# Reading a nanobody interface on a MazG domain

The target is the NTP pyrophosphohydrolase MazG putative catalytic core domain-containing protein from unclassified Planctomycetota, possibly just one domain of it.

Target sequence: MPETITRLEYEKFLSLAPTNLLEQVGDRLSAIADELPEGSADLDILLTMLLMLGKEYQLRQIEPLWRKARRFTIRNSDTFKQIGKIAACIGAGFILGASMDD

Starting nanobody: QVQLVESGGGLVQAGGSLKVSCAASGRSFIQYNMAWFRQAPGKEREFVSGITVFGSTQYADSVKGRFTISRDNTKNTVSLQMDSLKPEDTAVYYCAALNIVKYLLVDESLYLYWGQGTQVTVSS

Predicted starting complex, target first:
């Protein structure tokens, strides 16, 4: 079975990770996508992850100050550990699981 | 590897209109922001227009109000509608692709994939 991350873990990562880490993860996801067969289910999952990340990244380029402030207020040592874990998993090639949405 | 192929170039009179298109193949289009660059004889290549995967657009000052960039993610194409053309718009127009997580669309050094170009000639 391929190693996977959950959608909730990925969404939390996107909302809280530093913007430069989003860039690094996006580069990694793009590299993985370039290795995957056209039309494969794993490529579809990867492209979904990239779209989710790209949407957050684009919003951050124009975000109001309150959104930036809220992100910094929510961050703590536990969320930094979770952010780091997800970045490492993606660096190792883990993608979203094909689990039930519920 | 993504392959980019431009089309739609040609000869047009000043004040006329022309649409150039770029088709992407080999990889899914939705992982790239797209742009048009142009190079006139004896000049450096310059940014013309760019569009993100989500539809945000950017234009060089010299073409604002005259050129419109668009993309169709289902057909894997990006297009540039050029209205009110001037002789100084004469150039080879290049389509280029940029990773979705690069925001600075004007920086040509960030673009990894380039088309071969299509000639646009505007006569007076």
């Amino acid at each position: 079975m391929p190693e996977t991350i959950t959608r909730l873990e990925y969404e939390k990562f996107l909302s809280l990770a530093p913007t430069n880490l989003l860039e690094q993860v996006g580069d990694r996801l793009s590299a993985i996508a370039d290795e995957l067969p056209e039309g494969s289910a794993d490529l579809d999952i990867l492209l979904t992850m990239l779209l989710m990340l790209g949407k957050e990244y684009q919003l951050r380029q124009i975000e109001p100050l309150w959104r930036k402030a809220r992100r910094f207020t929510i961050r703590n040592s536990d969320t930094f550990k979770q952010i780091g874990k997800i970045a490492a998993c993606i660096g190792a090639g883990f993608i979203l699981g094909a689990s039930m949405d519920d | 590897q993504v392959q980019l192929v431009e089309s739609g170039g040609g000869l047009v009179q000043a004040g006329g209109s022309l649409k150039v298109s770029c088709a992407a193949s080999g990889r899914s289009f939705i992982q790239y922001n797209m742009a048009w660059f142009r190079q006139a004889p004896g000049k450096e290549r310059e940014f013309v227009s760019g569009i993100t995967v989500f539809g945000s657009t950017q234009y060089a000052d010299s073409v604002k109000g005259r050129f419109t960039i668009s993309r169709d993610n289902t057909k894997n194409t990006v297009s540039l509608q050029m209205d009110s053309l001037k002789p100084e718009d004469t150039a080879v127009y290049y389509c280029a692709a940029l990773n979705i997580v690069k925001y600075l669309l004007v920086d040509e050094s960030l673009y990894l994939y380039w088309g071969q170009g299509t000639q646009v000639t505007v006569s007076s």

The site is mostly helical. Target leucines L43, L47, L50, L51 and L53 supply a hydrophobic surface, E23, D27, D34, E38 and D44 supply negative charge, and G54, K55, Y57, Q58 and Q61 continue the site along the chain.

All structures and binding outcomes here are computational estimates, and none has been measured. Numbering is sequential along each chain, without an antibody scheme. Swaps are always in the binder, and the residues they touch are always the target's. Each candidate is built from and compared with the reference, the best design so far.

## Around the leucine patch

Q: Binder Q31 rests on target L47, and N99 hydrogen-bonds to S30. Would Q31R/N99R help or hurt the interaction?

A: Hurt, by prediction. The model cannot place this candidate reliably, so its contacts are unknown. Long, charged arginines may fit poorly beside a leucine and a small serine.

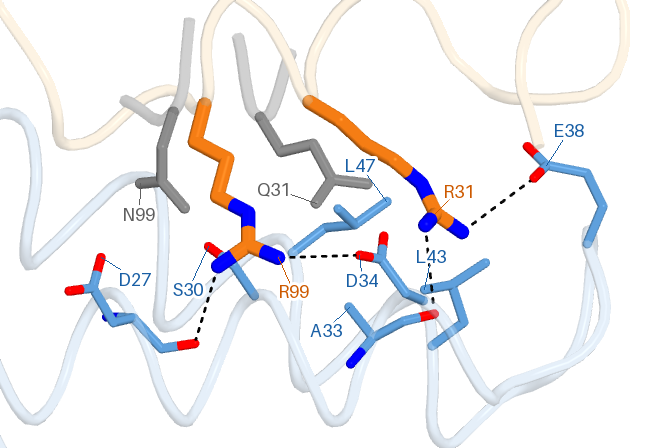
Q31R/N99R near target D27, S30 and L47, with old side chains gray, new ones orange and target residues blue. Dashes in these pictures mark polar contacts in a single prediction; the discussion ignores those that don't recur across predictions.

Q: Q31 lies against target L47, while L112 makes no lasting contact. Could Q31V/L112A weaken the interaction?

A: Unlikely; it is predicted to strengthen it, and this becomes the reference. V31 reaches L47, L50 and L51, while A112 stays off the target. Replacing a polar amide with a hydrophobic branch among leucines is the likely gain, though neither swap is tested alone.

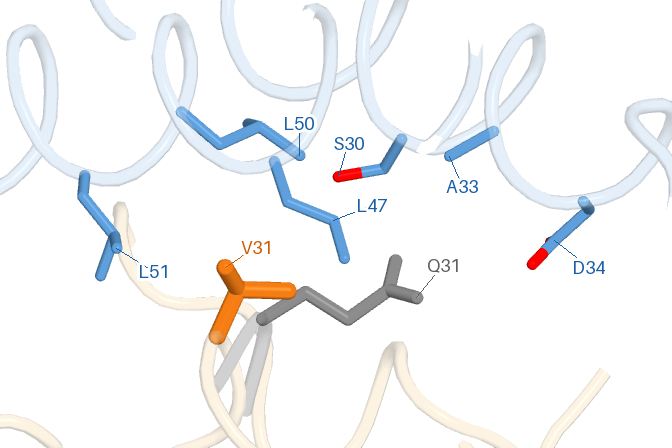
Q31V beside target L47, L50 and L51.

Q: N99 now hydrogen-bonds to target D27 and S30, and Y103 lies on Y57 and Q61. How should N99T/Y103I be ranked against the reference?

A: Level with it in predicted binding, so the reference stays. T99 touches S30 without those bonds, and I103 keeps the tyrosine's partners. Position 103 apparently can pack there without a ring.

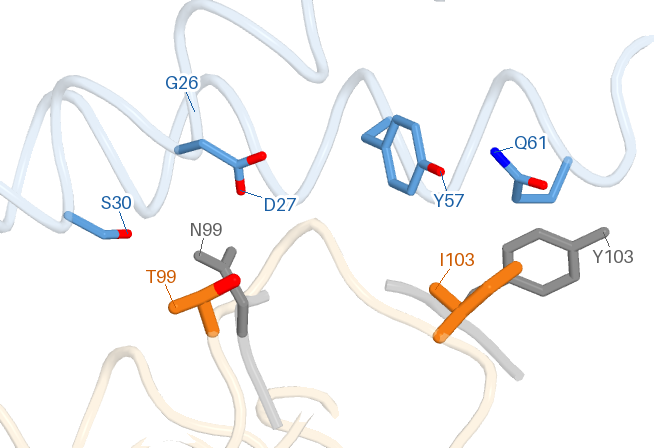
N99T/Y103I with target D27, S30, Y57 and Q61.

Q: S28 grazes target L47, and I100 covers L50, L51 and G54. Would ordering S28R/I100V give me a better binder?

A: No, an equivalent one is expected. R28 forms a salt bridge with E38, bonds to the A33 and L36 backbone and touches L43. The shorter V100 loses L51, and binder V101 loses E23 and Y57. Gains and losses may cancel.

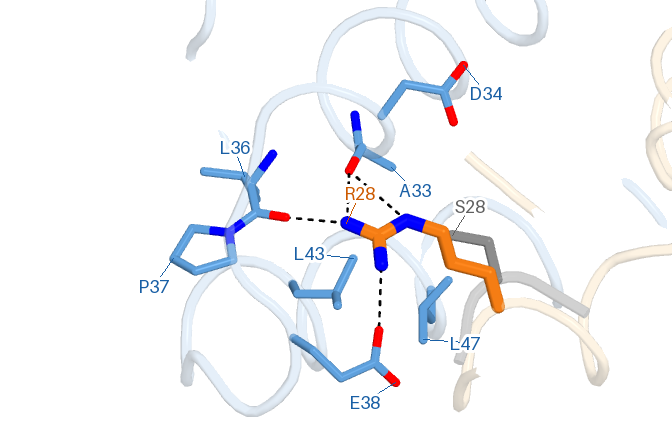
S28R among target A33, L36, E38 and L43.

Q: V31 sits on the target leucines. V101 touches target E23, G26 and Y57, with a backbone hydrogen bond to Y57. Would V31K/V101G help or hurt?

A: Hurt badly, the prediction says, and no dependable pose emerges. Burying lysine's charge among leucines is a plausible cost, but this pair alone cannot separate it from the glycine's effect.

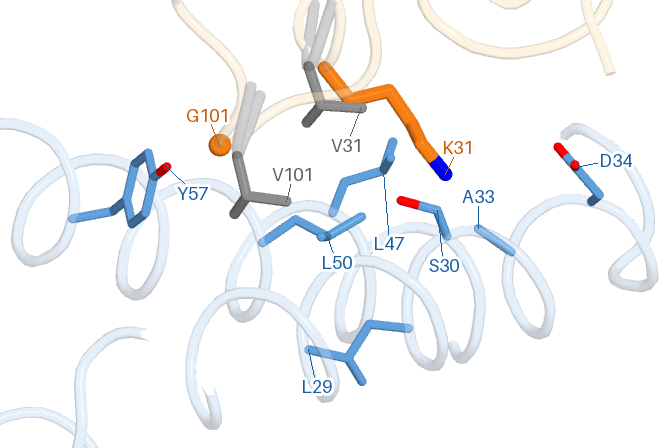
V31K/V101G laid onto the reference's pose, near target L47, L50 and Y57.

## The acidic residues and the G54 surface

Q: S28 only brushes target L47, and K102 forms a salt bridge with D27. Could S28T/K102R weaken the interaction?

A: Unlikely; the model expects it to strengthen, and both swaps enter the reference. T28 settles against A33 and D34 and hydrogen-bonds to D34, while R102 keeps the D27 bridge. Threonine's extra methyl may improve the fit, and arginine's broad charged group suits a carboxylate, so either could contribute.

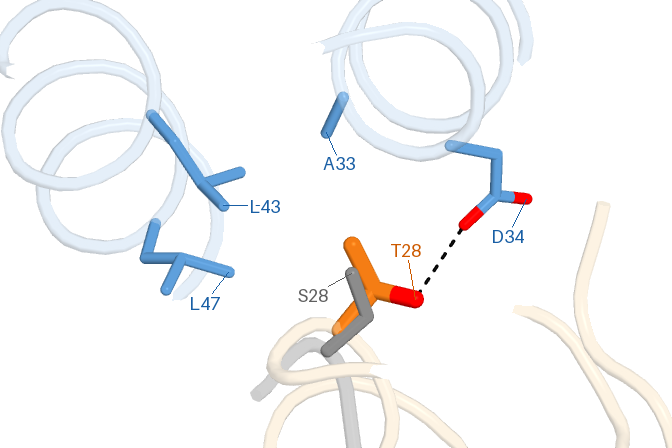
S28T beside target A33 and D34.

Q: Binder F54 lies across target G54, K55 and Q58, and R102 pairs with D27. Where should F54H/R102G rank?

A: Far below the reference in predicted binding, with no trustworthy placement. A target glycine leaves an open patch of helix that a flat, nonpolar ring can cover. Histidine is smaller and more polar, and G102 cannot pair with an acid, so both swaps are suspect.

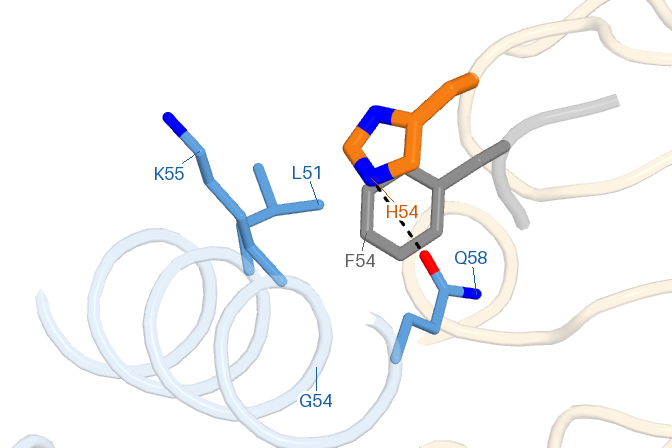
F54H near target G54, K55 and Q58.

Q: Binder G26 is just within reach of target E38, and Y113 touches and hydrogen-bonds to D34. Would ordering G26Y/Y113K give me a better binder?

A: No, the prediction is for an equivalent binder. Y26 leans on E38, but K113 only skims D34, forming no salt bridge despite its charge. One contact may simply replace another.

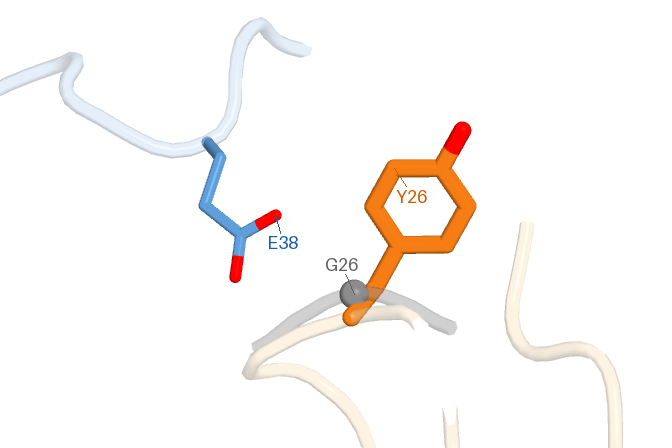
Binder G26Y beside target E38.

Q: F54 covers target G54, K55 and Q58, and Y103 meets Y57 and Q61. Would F54Y/Y103F help or hurt?

A: Hurt, as modelled. Y54 hydrogen-bonds to the L51 and K55 backbone but gives up packing on K55, F103 keeps its partners, and binder I30 leaves L47. The new bonds may not repay the lost packing.

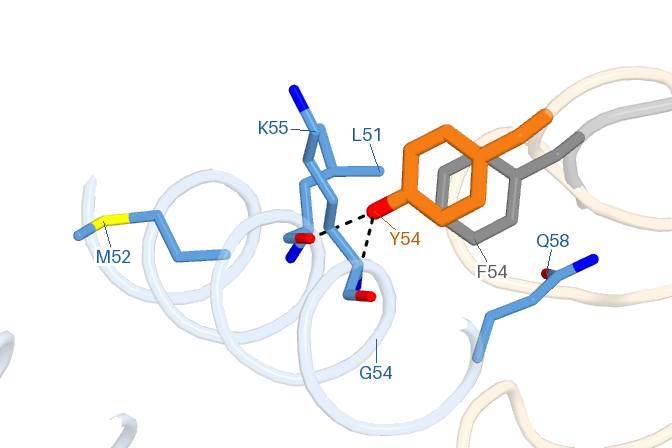
F54Y with target L51, G54, K55 and Q58.

Q: R27 forms a salt bridge with target D44, hydrogen-bonds with E38 and lies along L43 and L47. R102 pairs with D27. Could R27P/R102S weaken the interaction?

A: Yes, weaker binding is predicted. P27 still touches E38 and L43 but makes no polar bonds, and S102 merely grazes Y57. Losing these salt bridges on an acidic surface is the likely cost.

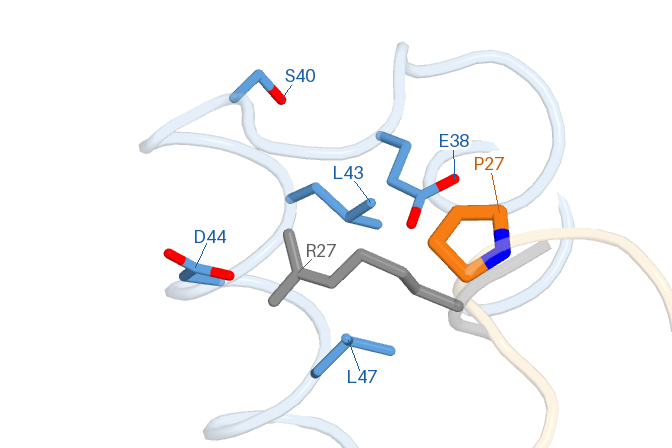
R27P near target E38, L43, D44 and L47.

## The CDR3 loop and its neighbours

Q: S56 has no stable partner in the reference. V101 nestles among target E23, G26, L53 and Y57. How should S56N/V101I rank?

A: Below the reference, by prediction. N56 hardly reaches Q58, and I101, although larger, loses packing on L53 and Y57. Binder T28 and Y32 also lose their bonds to D34. Perhaps the extra bulk at 101 shifts how the nanobody sits.

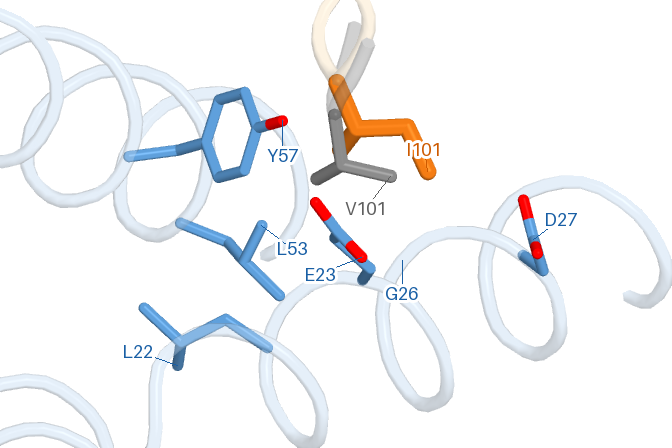
V101I among target E23, G26, L53 and Y57.

Q: I100 covers target L50, L51 and G54, beside V101 on E23, G26, L53 and Y57. Would ordering I100L/V101T give me a better binder?

A: No, a worse one is expected. L100 loses L51, and T101 gains a hydrogen bond to D27 while losing packing on L53 and Y57. That bond seems a poor exchange for the hydrophobic contact.

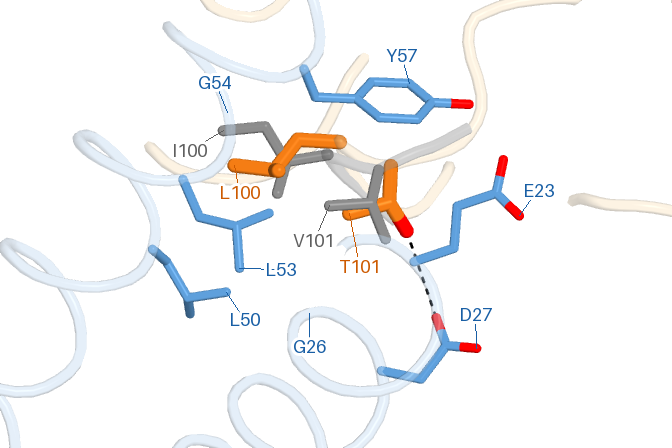
I100L/V101T near target D27, L50, L53 and Y57.

Q: Y32 touches and hydrogen-bonds to target D34, and Y103 rests on Y57 and Q61. Would Y32T/Y103F help or hurt?

A: Hurt, according to the model. T32 loses hold of the target, probably being too short, and F103 keeps only Q61. Both candidates carrying F103 fall behind, yet I103 was tolerated, so the missing hydroxyl is an unconvincing explanation by itself.

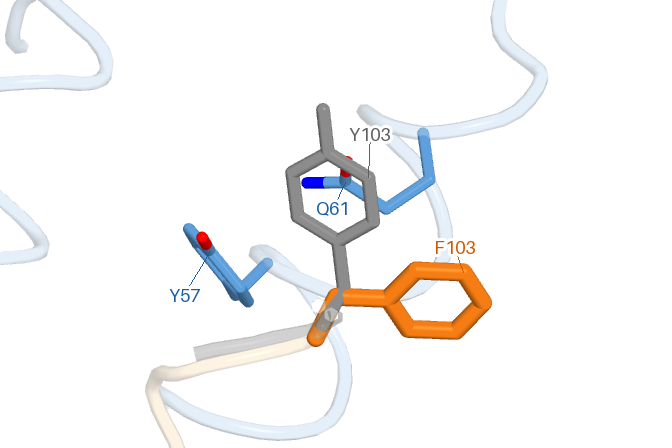
Y103F beside target Y57 and Q61.

Q: R102 bridges to target D27, and Y113 bonds to D34. Could R102H/Y113W weaken the interaction?

A: Yes, the prediction is that it does. H102 offers D27 only a hydrogen bond, W113 scarcely meets D34, and binder T28 loses its D34 bond. Since losing Y113 was tolerated before, the mostly uncharged histidine is the stronger suspect.

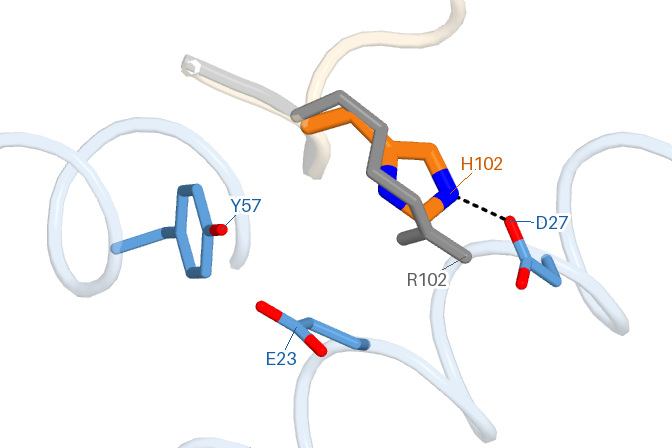
R102H near target E23, D27 and Y57.

Q: T52 has no persistent contact in the reference. V101 packs against target E23, G26, L53 and Y57. Where should T52I/V101G rank?

A: Above the reference in predicted binding, and it takes over that role. I52 just brushes Q58 and G101 makes only faint contacts, but binder R102 now bridges to E23 as well as D27. Glycine may give the arginine room or flexibility to reach, though I52 could contribute. This also points to V31K as the trouble in V31K/V101G.

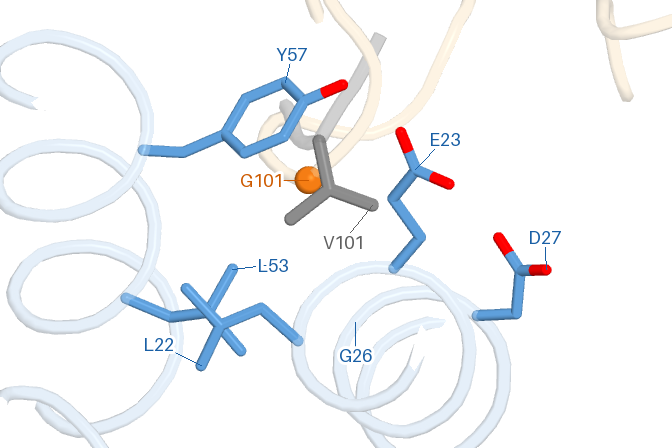
V101G among target E23, D27, L53 and Y57.

Q: N99 bonds to target D27 and touches S30, while G101 skims E23, L53 and Y57. Would ordering N99Y/G101L give me a better binder?

A: No, the model expects a worse one. L101 packs against L53 and Y57, and Y99 exchanges the D27 bond for one to the target's G26 backbone. Meanwhile binder T28 loses A33 and its D34 bond. Added bulk in CDR3 may unsettle CDR1.

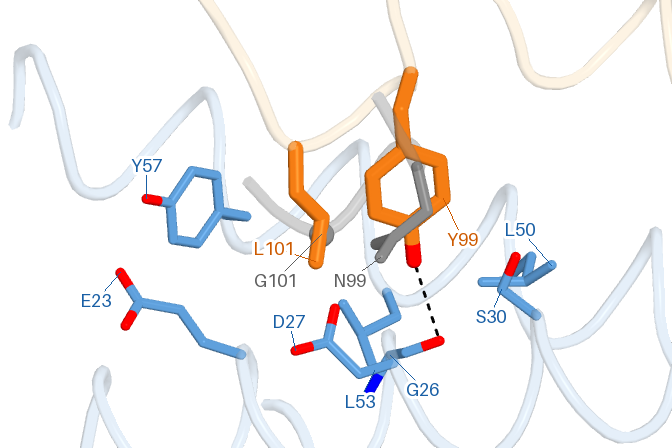
N99Y/G101L near target G26, S30, L53 and Y57.

## Across the three binding loops

Q: F54 spans target G54, K55 and Q58, and N99 sits by D27 and S30. Would F54L/N99R help or hurt?

A: Hurt greatly, by prediction, and the pose becomes uncertain. Leucine lacks the ring's flat face, and arginine may be too large at 99, where tyrosine also accompanied a loss. Either could be responsible.

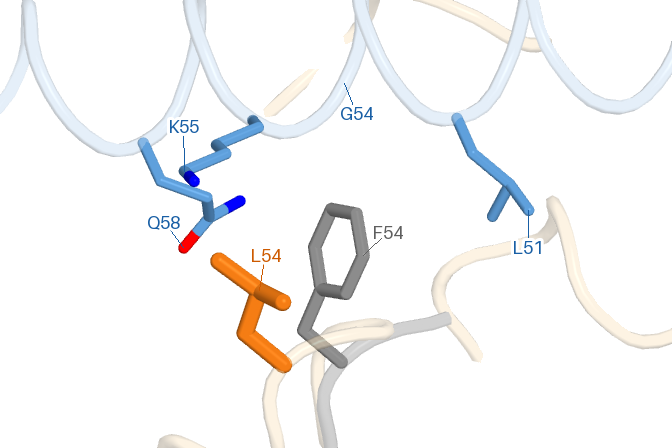
F54L near target G54, K55 and Q58.

Q: R27 engages target E38, L43 and D44, and Y113 holds D34. Could R27Y/Y113F weaken the interaction?

A: Yes, a large loss is predicted, with no reliable pose to inspect. Tyrosine cannot form the D44 salt bridge, and phenylalanine has no hydroxyl for D34. The earlier loss with P27 makes the missing arginine the likelier cause.

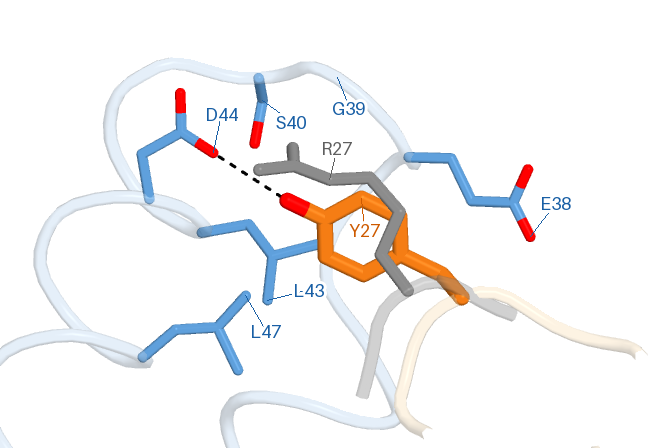
R27Y near target E38, L43 and D44.

Q: I30 touches target L47, and R102 bridges to E23 and D27. How should I30L/R102N be ranked?

A: Far below the reference in the prediction, and the model finds no convincing placement. Leucine changes the shape at 30, but neutral asparagine forfeits the salt bridges, which seems the greater change.

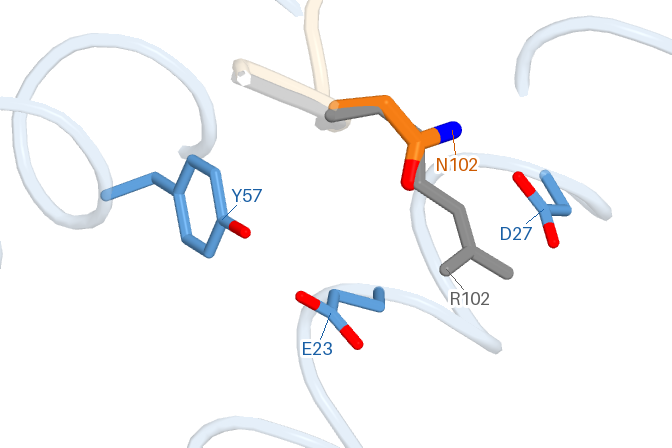
R102N laid onto the reference's pose, near target E23, D27 and Y57.

## What this target wants

The best design carries S28T/Q31V/T52I/V101G/K102R/L112A. It is predicted to bind far better than the start, with moderate confidence in its modelled interface.

Final nanobody: QVQLVESGGGLVQAGGSLKVSCAASGRTFIVYNMAWFRQAPGKEREFVSGIIVFGSTQYADSVKGRFTISRDNTKNTVSLQMDSLKPEDTAVYYCAALNIGRYLLVDESLYAYWGQGTQVTVSS

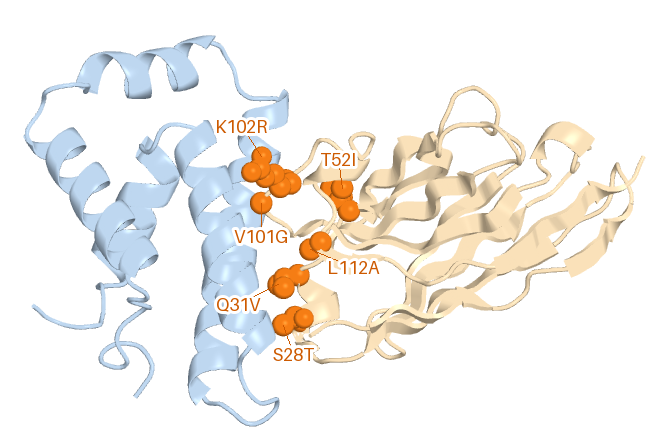
The final complex, with the target pale blue, the binder pale orange and side chains that differ from the start as orange spheres.

Because the swaps come in pairs, each single-position lesson is an inference. The predictions favor a hydrophobic center, with binder I30, V31 and I100 covering target L47, L50 and L51, and F54 lying over target G54. Binder Y103 meets Y57 and Q61, where isoleucine also seems acceptable.

Around that center, they favor arginines facing acids: binder R27 toward E38 and D44, and R102 toward E23 and D27. Binder T28, Y32 and Y113 hydrogen-bond to target D34, with Y113 apparently replaceable in some settings. A compact polar residue suits 99, and glycine suits 101 in the company of I52 and R102.

They disfavor positive charge at 31, bulk at 99 or 101, replacing F54, and uncharged residues at 27 or 102. An added contact appears worthwhile only when the rest of the interface stays in place.